Single-residue edits to a nanobody against Spirosoma thioredoxin

The site on Spirosoma thioredoxin posed a problem of mixed chemistry. Leucine, valine and phenylalanine side chains on its strands and a helix lay beside polar groups and exposed loop backbone, so a binder had to cover hydrocarbon without leaving buried polar atoms unpaired. All structures and changes in binding described here were computed, and none was measured.

Target sequence: MVTKLNYSKERKQEVLLPVLLCFMPVDAHQHLMVNNLMEQLQPKITGRIQVLKIEEIVHPGVAQSFSVNQLPCFVLVWQGIELWRQVGFPTGNLLELLEDCLAKTN

Starting nanobody sequence: QVQLQESGGGLVQAGGSLRLSCAASGSIDSMFFAGWYRQAPGKQRELVAVIIGDFTSYADSVKGRFTISRDNAKNTVYLQMDSLRPEDTAVYYCNAILRSNLGTPYWGQGTQVTVSS

The predicted pose of the binder on its target:
């Protein structure tokens, strides 16, 4: 009889966080501006919203599949549903916009 | 080293179905972003479907016929392809980003799908 020594590596349980998709602009100056915006936002949303930056050269066609025709574009998805989007640079407080959107969905 | 392996390709008659699988090995990290691309002879690689967390999106040419899904326990992404047409003939590539390293996309080697009329 072969005794099976099980090394059970449980996959980390995925916390189902909202995802902020950031469709990055191609222009280098705008790309830097969006990166700076995300760096300022990240500490305020860590553990609550997952950010994913999407570069057209890395993932061609993904922006188009989300009907994104102008860059940058920000899309919030959660529980299989698109909750909110912003085309272009935000003119207001992005954190407040995201929090307001998520409060309406809870 | 993380590797993606596609399987499930083959030859099928028009109107038939295939299910592609993409499994990640070399890491216990889950796929956060996963997608299927395809490339037909003489054409550029084009997006077919993407799954990000629980959200899915599709190219217009496959909507209603193809379904992307994920099994986190198996660290595997699937593409169910129904109502296949000859123009779906291509090499299908899996692409994934793992949760612990969102800056690094991985690509599989591809699996051939051939749809005969």
């Amino acid at each position: 009889m072969v005794t099976k020594l099980n090394y059970s590596k449980e996959r980390k349980q995925e916390v189902l966080l909202p995802v902020l998709l950031c469709f990055m602009p191609v222009d280098a100056h705008q790309h830097l501006m969006v990166n700076n915006l995300m760096e300022q936002l990240q500490p305020k949303i860590t553990g609550r919203i997952q950010v994913l930056k999407i570069e057209e050269i890395v993932h061609p066609g993904v922006a188009q599949s989300f009907s994104v025709n102008q860059l940058p574009c920000f899309v919030l998805v959660w529980q299989g549903i698109e909750l909110w989007r912003q085309v272009g640079f935000p003119t207001g407080n992005l954190l407040e916009l995201l929090e307001d959107c998520l409060a309406k969905t809870n | 080293q993380v590797q993606l392996q596609e399987s499930g390709g083959g030859l099928v008659q028009a109107g038939g179905s295939l299910r592609l699988s993409c499994a990640a090995s070399g890491s216990i990290d889950s796929m956060f972003f996963a997608g299927w691309y395809r490339q037909a002879p003489g054409k550029q690689r084009e997006l077919v479907a993407v799954i990000i967390g629980d959200f899915t999106s599709y190219a217009d040419s496959v909507k209603g016929r193809f379904t992307i899904s994920r099994d986190n326990a198996k660290n595997t992404v699937y593409l169910q392809m129904d109502s296949l047409r000859p123009e779906d003939t291509a090499v299908y590539y899996c692409n994934a980003i793992l949760r612990s390293n969102l800056g690094t996309p991985y690509w599989g080697q591809g699996t051939q799908v051939t749809v005969s009329s």

Residues were numbered sequentially along each chain, not by an antibody scheme. Each mutant carried one edit to the binder and was compared with the current lead, initially the starting nanobody. Edits were carried forward only where stated.

Mutant 1. Arginine 99 to tyrosine altered a CDR3 residue that grazed target Gln50. The predicted classification was affinity-neutral. The tyrosine brushed target Leu16 instead, and exchanging one marginal contact for another apparently mattered little.

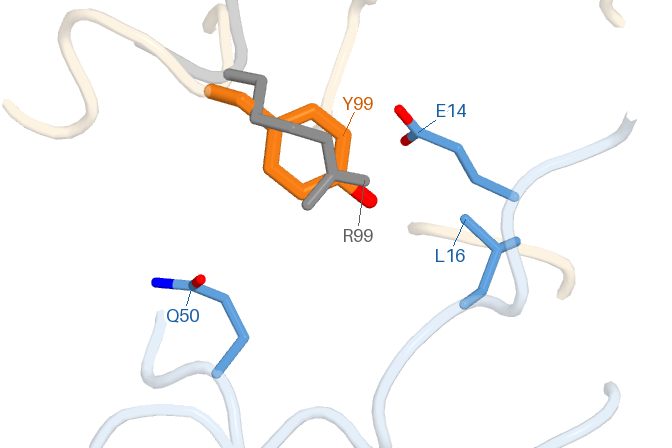
Arginine 99 to tyrosine near target Glu14, Leu16 and Gln50, with the old side chain gray, the new one orange and target residues blue. These views use one predicted model apiece and draw its polar contacts as dashes; the discussion ignores those that don't recur across predictions.

Mutant 2. Phenylalanine 32 to leucine changed a CDR1 residue that rested on target Val19, Gln50 and Leu52. For this variant, the predicted strength of binding grew, and it became the current lead. Leucine kept Gln50 and Leu52 but not Val19, while binder Ile52 lost target Leu52 and binder Phe55 lost target Gly80. These losses did not explain the gain, although a smaller nonpolar side chain may have fitted the strand surface more easily.

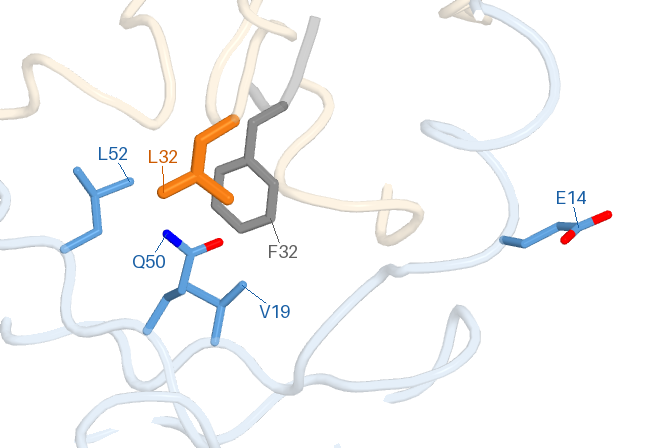
Phenylalanine 32 to leucine beside target Val19, Gln50 and Leu52.

Mutant 3. Isoleucine 52 to asparagine replaced a CDR2 side chain lying against target Val19, Leu21 and Phe66. The edit pushed predicted binding sharply downward. The mutant could not be placed reliably on the target, so its contacts were unknown. The likely cause was the loss of hydrocarbon from a nonpolar patch that offered an amide little hydrogen bonding.

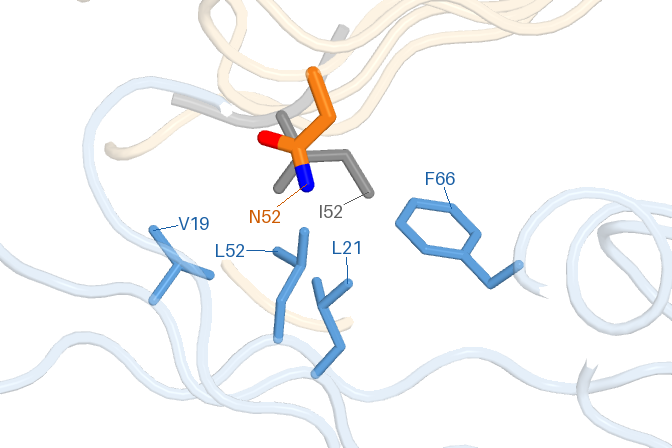
Isoleucine 52 to asparagine, with target Val19, Leu21, Leu52 and Phe66.

Mutant 4. Serine 57 to histidine changed a CDR2 residue that hydrogen-bonded to both the backbone and side chain of target Ser65 and leaned on Phe66. What it produced in the model was much weaker binding. Histidine touched Ser65 and kept the backbone bond, but lost the side-chain bond and Phe66. Binder Leu32 and Tyr37 also lost contact with target Leu52 and His59, respectively. The ring was probably too large to reproduce serine's close pairing with the helix.

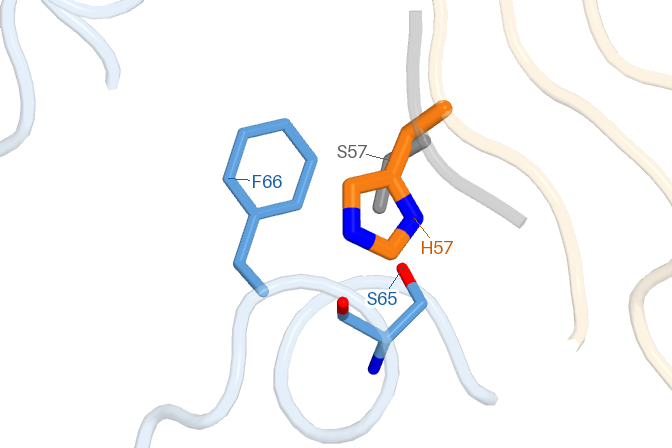
Serine 57 to histidine next to target Ser65 and Phe66.

Mutant 5. Aspartate 54 to leucine removed a CDR2 charge that sat against target Leu16 and Gln79. Per the model, binding moved downward relative to the current lead. Leucine met target Val15 instead. Binder Ile52 and Arg99 gained contacts with target Leu52 and Glu14, while binder Leu32 lost Gln50. A short polar residue seemed better suited to the gap between these target loops.

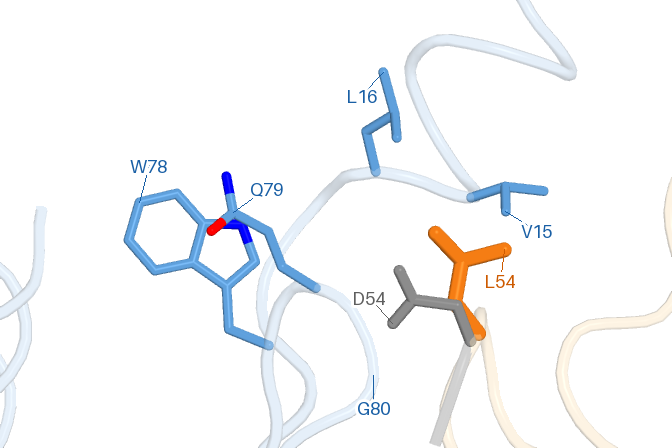
Aspartate 54 to leucine among target Val15, Leu16, Gln79 and Gly80.

Mutant 6. Serine 30 to asparagine altered a CDR1 residue with no persistent target contact. With this edit, the predicted affinity stayed about where it was. Asparagine found no steady partner either, consistent with a peripheral position that accepted either small polar group.

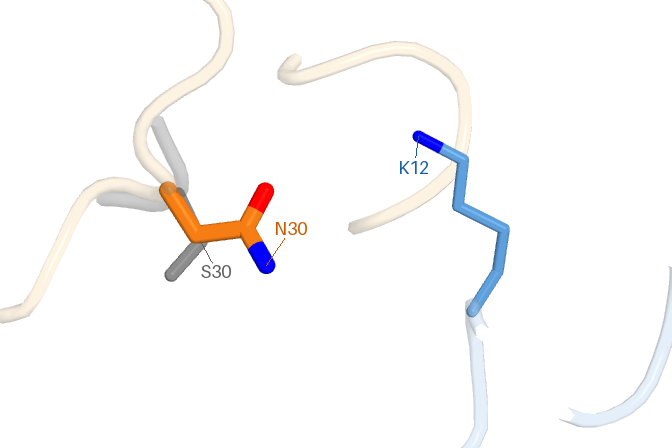
Serine 30 to asparagine near target Lys12.

Mutant 7. Leucine 102 to tryptophan enlarged a CDR3 residue that only skimmed target Val51. The computed classification was affinity-reducing. The indole lay against target Met38, Val51 and Lys53, so the added contacts did not account for the result. Accommodating the large ring may have cost more than they returned.

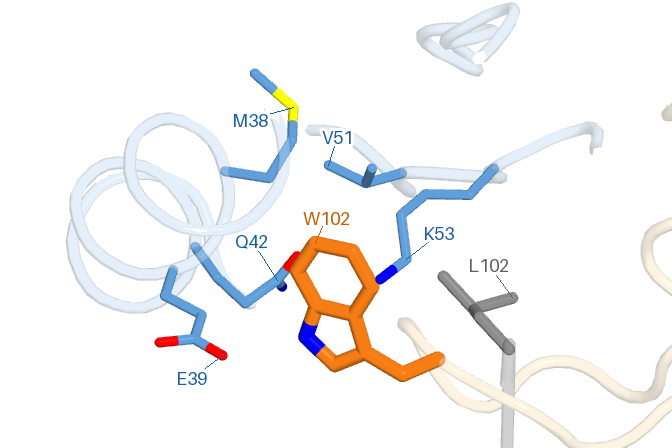
Leucine 102 to tryptophan near target Met38, Val51 and Lys53, with the old binder laid onto the new pose.

Mutant 8. Serine 57 to leucine replaced the hydroxyl-bearing residue that bonded to target Ser65 and touched Phe66. The predicted strength of binding shrank greatly. Leucine touched both residues but formed neither hydrogen bond. Binder Phe55 regained target Gly80, but binder Leu32 lost target Gln50 and Leu52, and binder Phe33 lost target Ile54. As with histidine, extra bulk seemed to break the polar pairing and unsettle distant contacts.

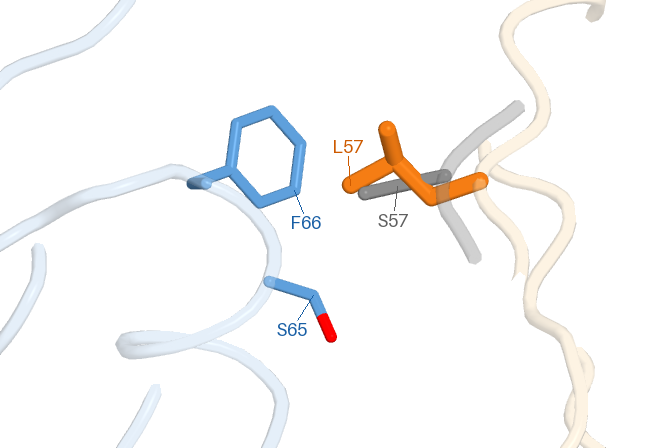
Serine 57 to leucine next to target Ser65 and Phe66.

Mutant 9. Isoleucine 97 to valine shortened a CDR3 side chain that contacted target Leu52 and His59. The edit pushed predicted binding essentially nowhere. Valine retained only a light touch on His59, suggesting that isoleucine's extra reach contributed little.

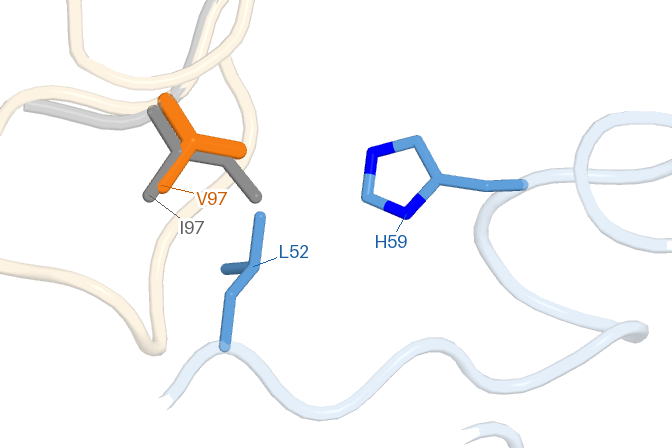
Isoleucine 97 to valine beside target Leu52 and His59.

Mutant 10. Glycine 53 to serine added a side chain at a CDR2 position that had no stable target contact. What it produced was tighter predicted binding, and the mutant became the current lead. Serine lightly touched target Leu16, Leu17 and Val19, and binder Phe55 recovered target Gly80. The small, neutral side chain may have filled a gap or steadied the loop, since serine allows less backbone freedom than glycine.

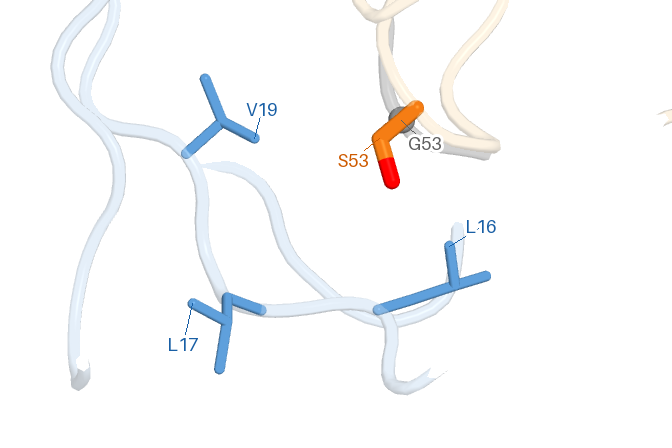
Glycine 53 to serine facing target Leu16, Leu17 and Val19.

Mutant 11. Phenylalanine 55 to serine removed a CDR2 ring nestled among target Phe66, Val77, Gly80, Ile81 and Glu82. Per the model, binding moved steeply downward. Serine made only glancing contact with that pocket. Binder Asp54 lost target Leu16 and a hydrogen bond to the Gly80 backbone, and binder Phe33 lost target Ile54, although binder Ser57 pressed closer to Ser65. The ring probably both buried nonpolar surface and held its loop in place.

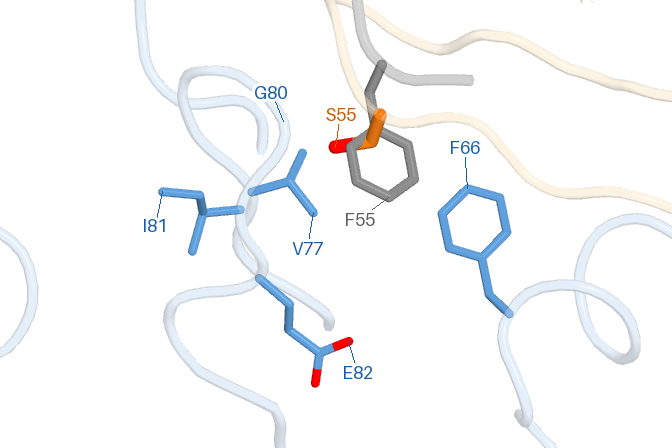
Phenylalanine 55 to serine among target Phe66, Val77, Gly80, Ile81 and Glu82.

Mutant 12. Serine 53 to aspartate put a charge on the residue that brushed target Leu16, Leu17 and Val19. With this edit, the predicted affinity fell. Aspartate kept those faint contacts and binder Ser57 gained packing against target Ser65, but binder Asp54 lost Leu16, Gln79 and its Gly80 backbone bond. A carboxylate was probably unwelcome beside both nonpolar target residues and the binder's adjacent aspartate.

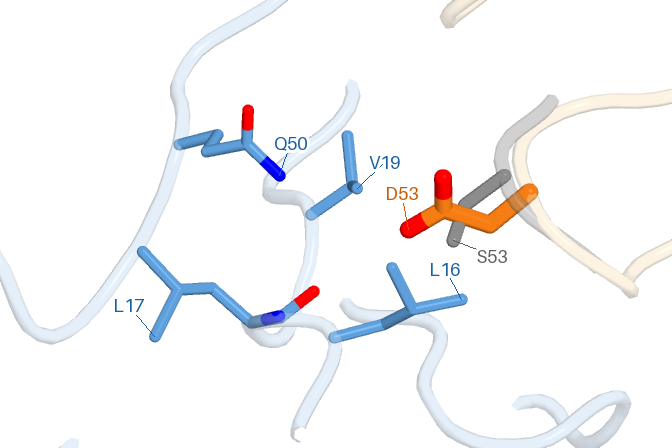
Serine 53 to aspartate facing target Leu16, Leu17 and Val19.

Mutant 13. Isoleucine 52 to glycine deleted the side chain that covered target Leu21 and Phe66. The predicted classification was strongly affinity-reducing. Glycine held no lasting contact, and the binder shifted. Binder Asp54 reached target Trp78 and bonded to the Gln79 and Gly80 backbone, while binder Phe55 left Ile81 and Glu82. Together with the asparagine result, this suggested that nonpolar bulk here anchored the binder.

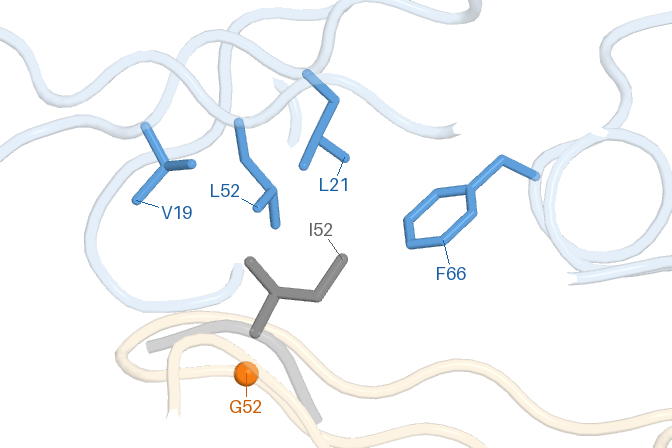
Isoleucine 52 to glycine, with target Val19, Leu21, Leu52 and Phe66.

Mutant 14. Phenylalanine 33 to isoleucine changed a CDR1 ring that spanned target Leu52, Ile54, His59 and Val62. The modelled strength of binding shrank markedly. Isoleucine reached only Leu52 and His59. Binder Tyr37 lost its contact with target His59, and binder Asn95 its hydrogen bond to it, while binder Leu102 replaced Ile97 against target Leu52. Hydrophobicity alone seemed insufficient, as the broad ring probably also supported the contacts around His59.

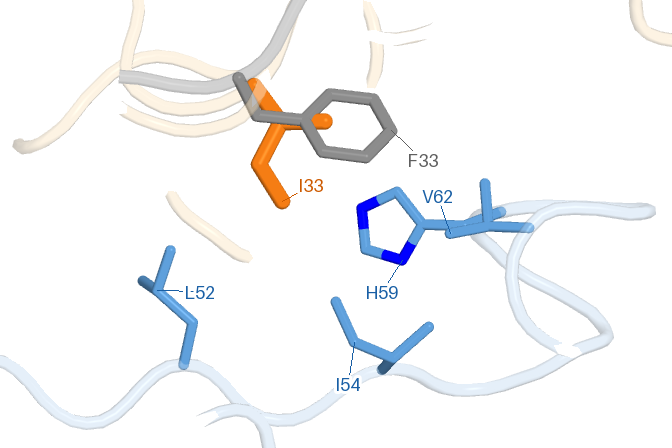
Phenylalanine 33 to isoleucine against target Leu52, Ile54, His59 and Val62.

Mutant 15. Leucine 32 to arginine introduced a charge where the binder rested on target Gln50 and Leu52. The edit pushed computed binding far downward. Arginine hydrogen-bonded to Gln50 and still touched Leu52, but binder Phe33, Tyr37 and Phe55 lost target Leu52, His59 and Ile81, respectively. The new bond apparently could not offset a long, charged group in a space that favored compact leucine even over phenylalanine.

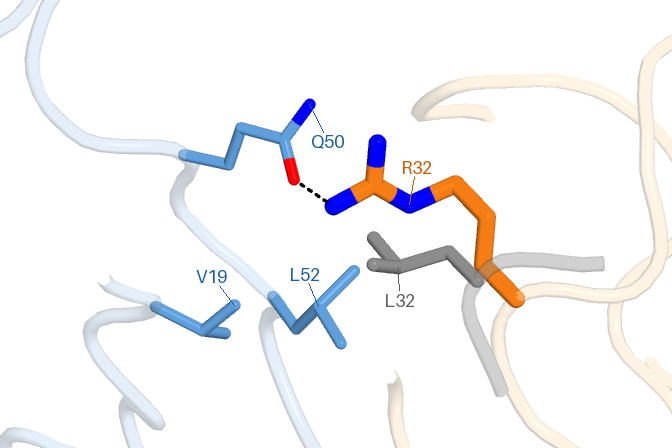
Leucine 32 to arginine beside target Val19, Gln50 and Leu52.

Mutant 16. Isoleucine 28 to aspartate altered a CDR1 residue that made no consistent contact with the target. What it produced in the model was tighter binding, and the mutant became the current lead. Aspartate also stayed clear of the target, and binder Ile97 lost target Leu52, so the contacts left the gain unexplained. An indirect effect on loop shape or charge was possible.

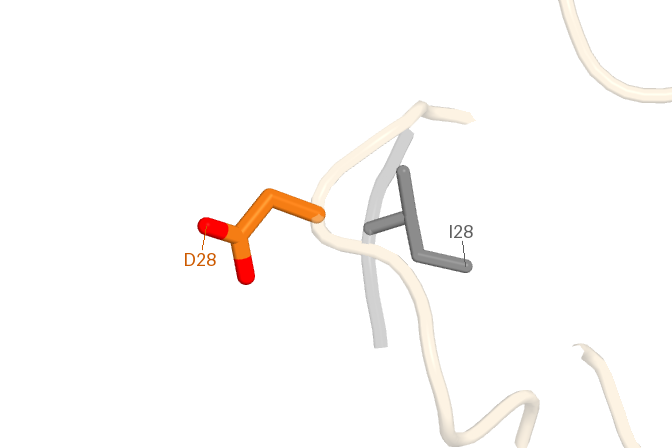
Isoleucine 28 to aspartate, with no target residue close enough to be drawn.

Mutant 17. Serine 57 to lysine lengthened the residue that paired with target Ser65 and touched Phe66. Per the model, binding moved downward. Lysine lay along both residues without either hydrogen bond. Binder Ile97 and Arg99 picked up target Leu52 and Gln50, while binder Leu32 lost Gln50. Flexibility may have made lysine less damaging than histidine or leucine, but none preserved serine's full hydrogen bonding.

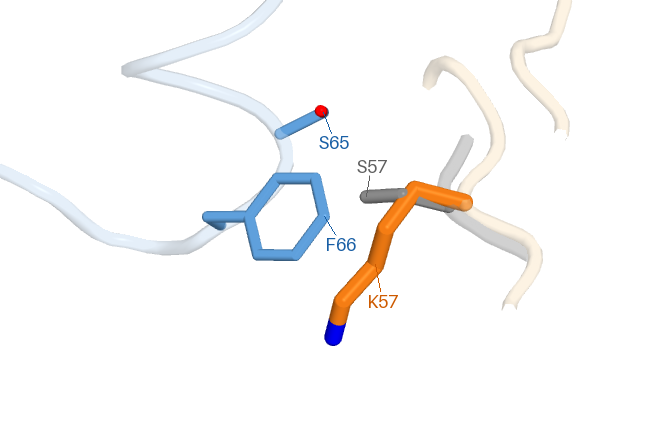
Serine 57 to lysine next to target Ser65 and Phe66.

Mutant 18. Phenylalanine 55 to serine, now in the lead carrying Asp28, again removed the ring contacting target Phe66, Val77, Gly80, Ile81 and Glu82. The predicted affinity fell steeply. Serine retained only Val77. Binder Asp54 again lost its Gly80 bond, Phe33 lost target Ile54 and Leu32 lost target Gln50. Closer packing of binder Ser57 on Ser65 and a hydrogen bond from binder Arg99 to Gln50 apparently could not make up for the emptied pocket.

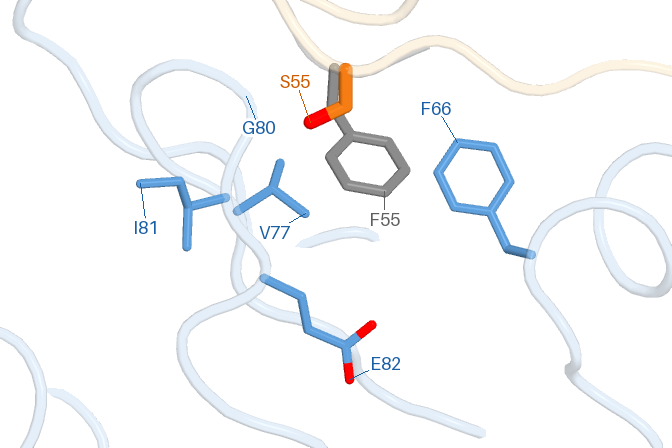
Phenylalanine 55 to serine in the Asp28 background, among target Phe66, Val77, Gly80, Ile81 and Glu82.

The best design was mutant 16, which combined phenylalanine 32 to leucine, glycine 53 to serine and isoleucine 28 to aspartate. It was predicted to bind far better than the starting nanobody, and its interface was modelled with confidence.

Final nanobody sequence: QVQLQESGGGLVQAGGSLRLSCAASGSDDSMLFAGWYRQAPGKQRELVAVIISDFTSYADSVKGRFTISRDNAKNTVYLQMDSLRPEDTAVYYCNAILRSNLGTPYWGQGTQVTVSS

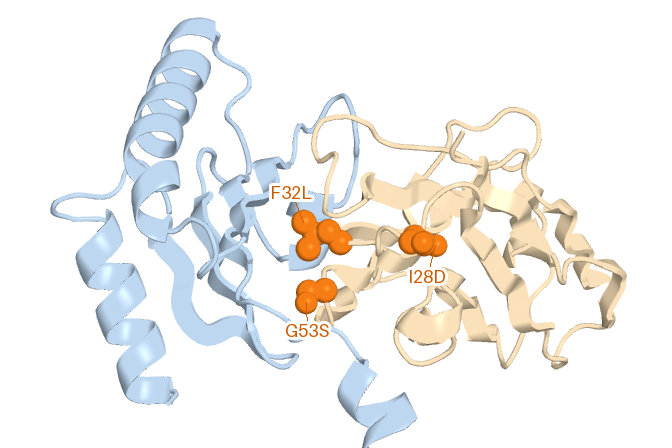
The whole final complex, with the target pale blue, the binder pale orange and side chains that differ from the start as orange spheres.

Overall, the predictions favored a nonpolar core with closely fitted polar edges. The core needed aromatic rings at binder positions 33, over target Leu52, Ile54, His59 and Val62, and 55, in the pocket around target Phe66, Val77 and Ile81. It also needed aliphatic bulk at binder position 52, against target Leu21 and Phe66, and preferred compact leucine at 32. At the edges, binder Ser57 paired with target Ser65, binder Asp54 bonded to the target Gly80 backbone, and a small neutral residue suited position 53. Aspartate was favored at 28 for unclear reasons.

Binder Tyr37, Leu47 and Asn95 engaged the target stretch from His59 to Val62 but were never varied. Binder Ser30 and Arg99 bonded to target Glu14 in the final model, although they, like Ile97, had tolerated the earlier edits tried. The predictions argued against shrinking binder residues 33, 52 or 55, enlarging 57 or 102, placing leucine at 54, and introducing arginine at 32 or aspartate at 53.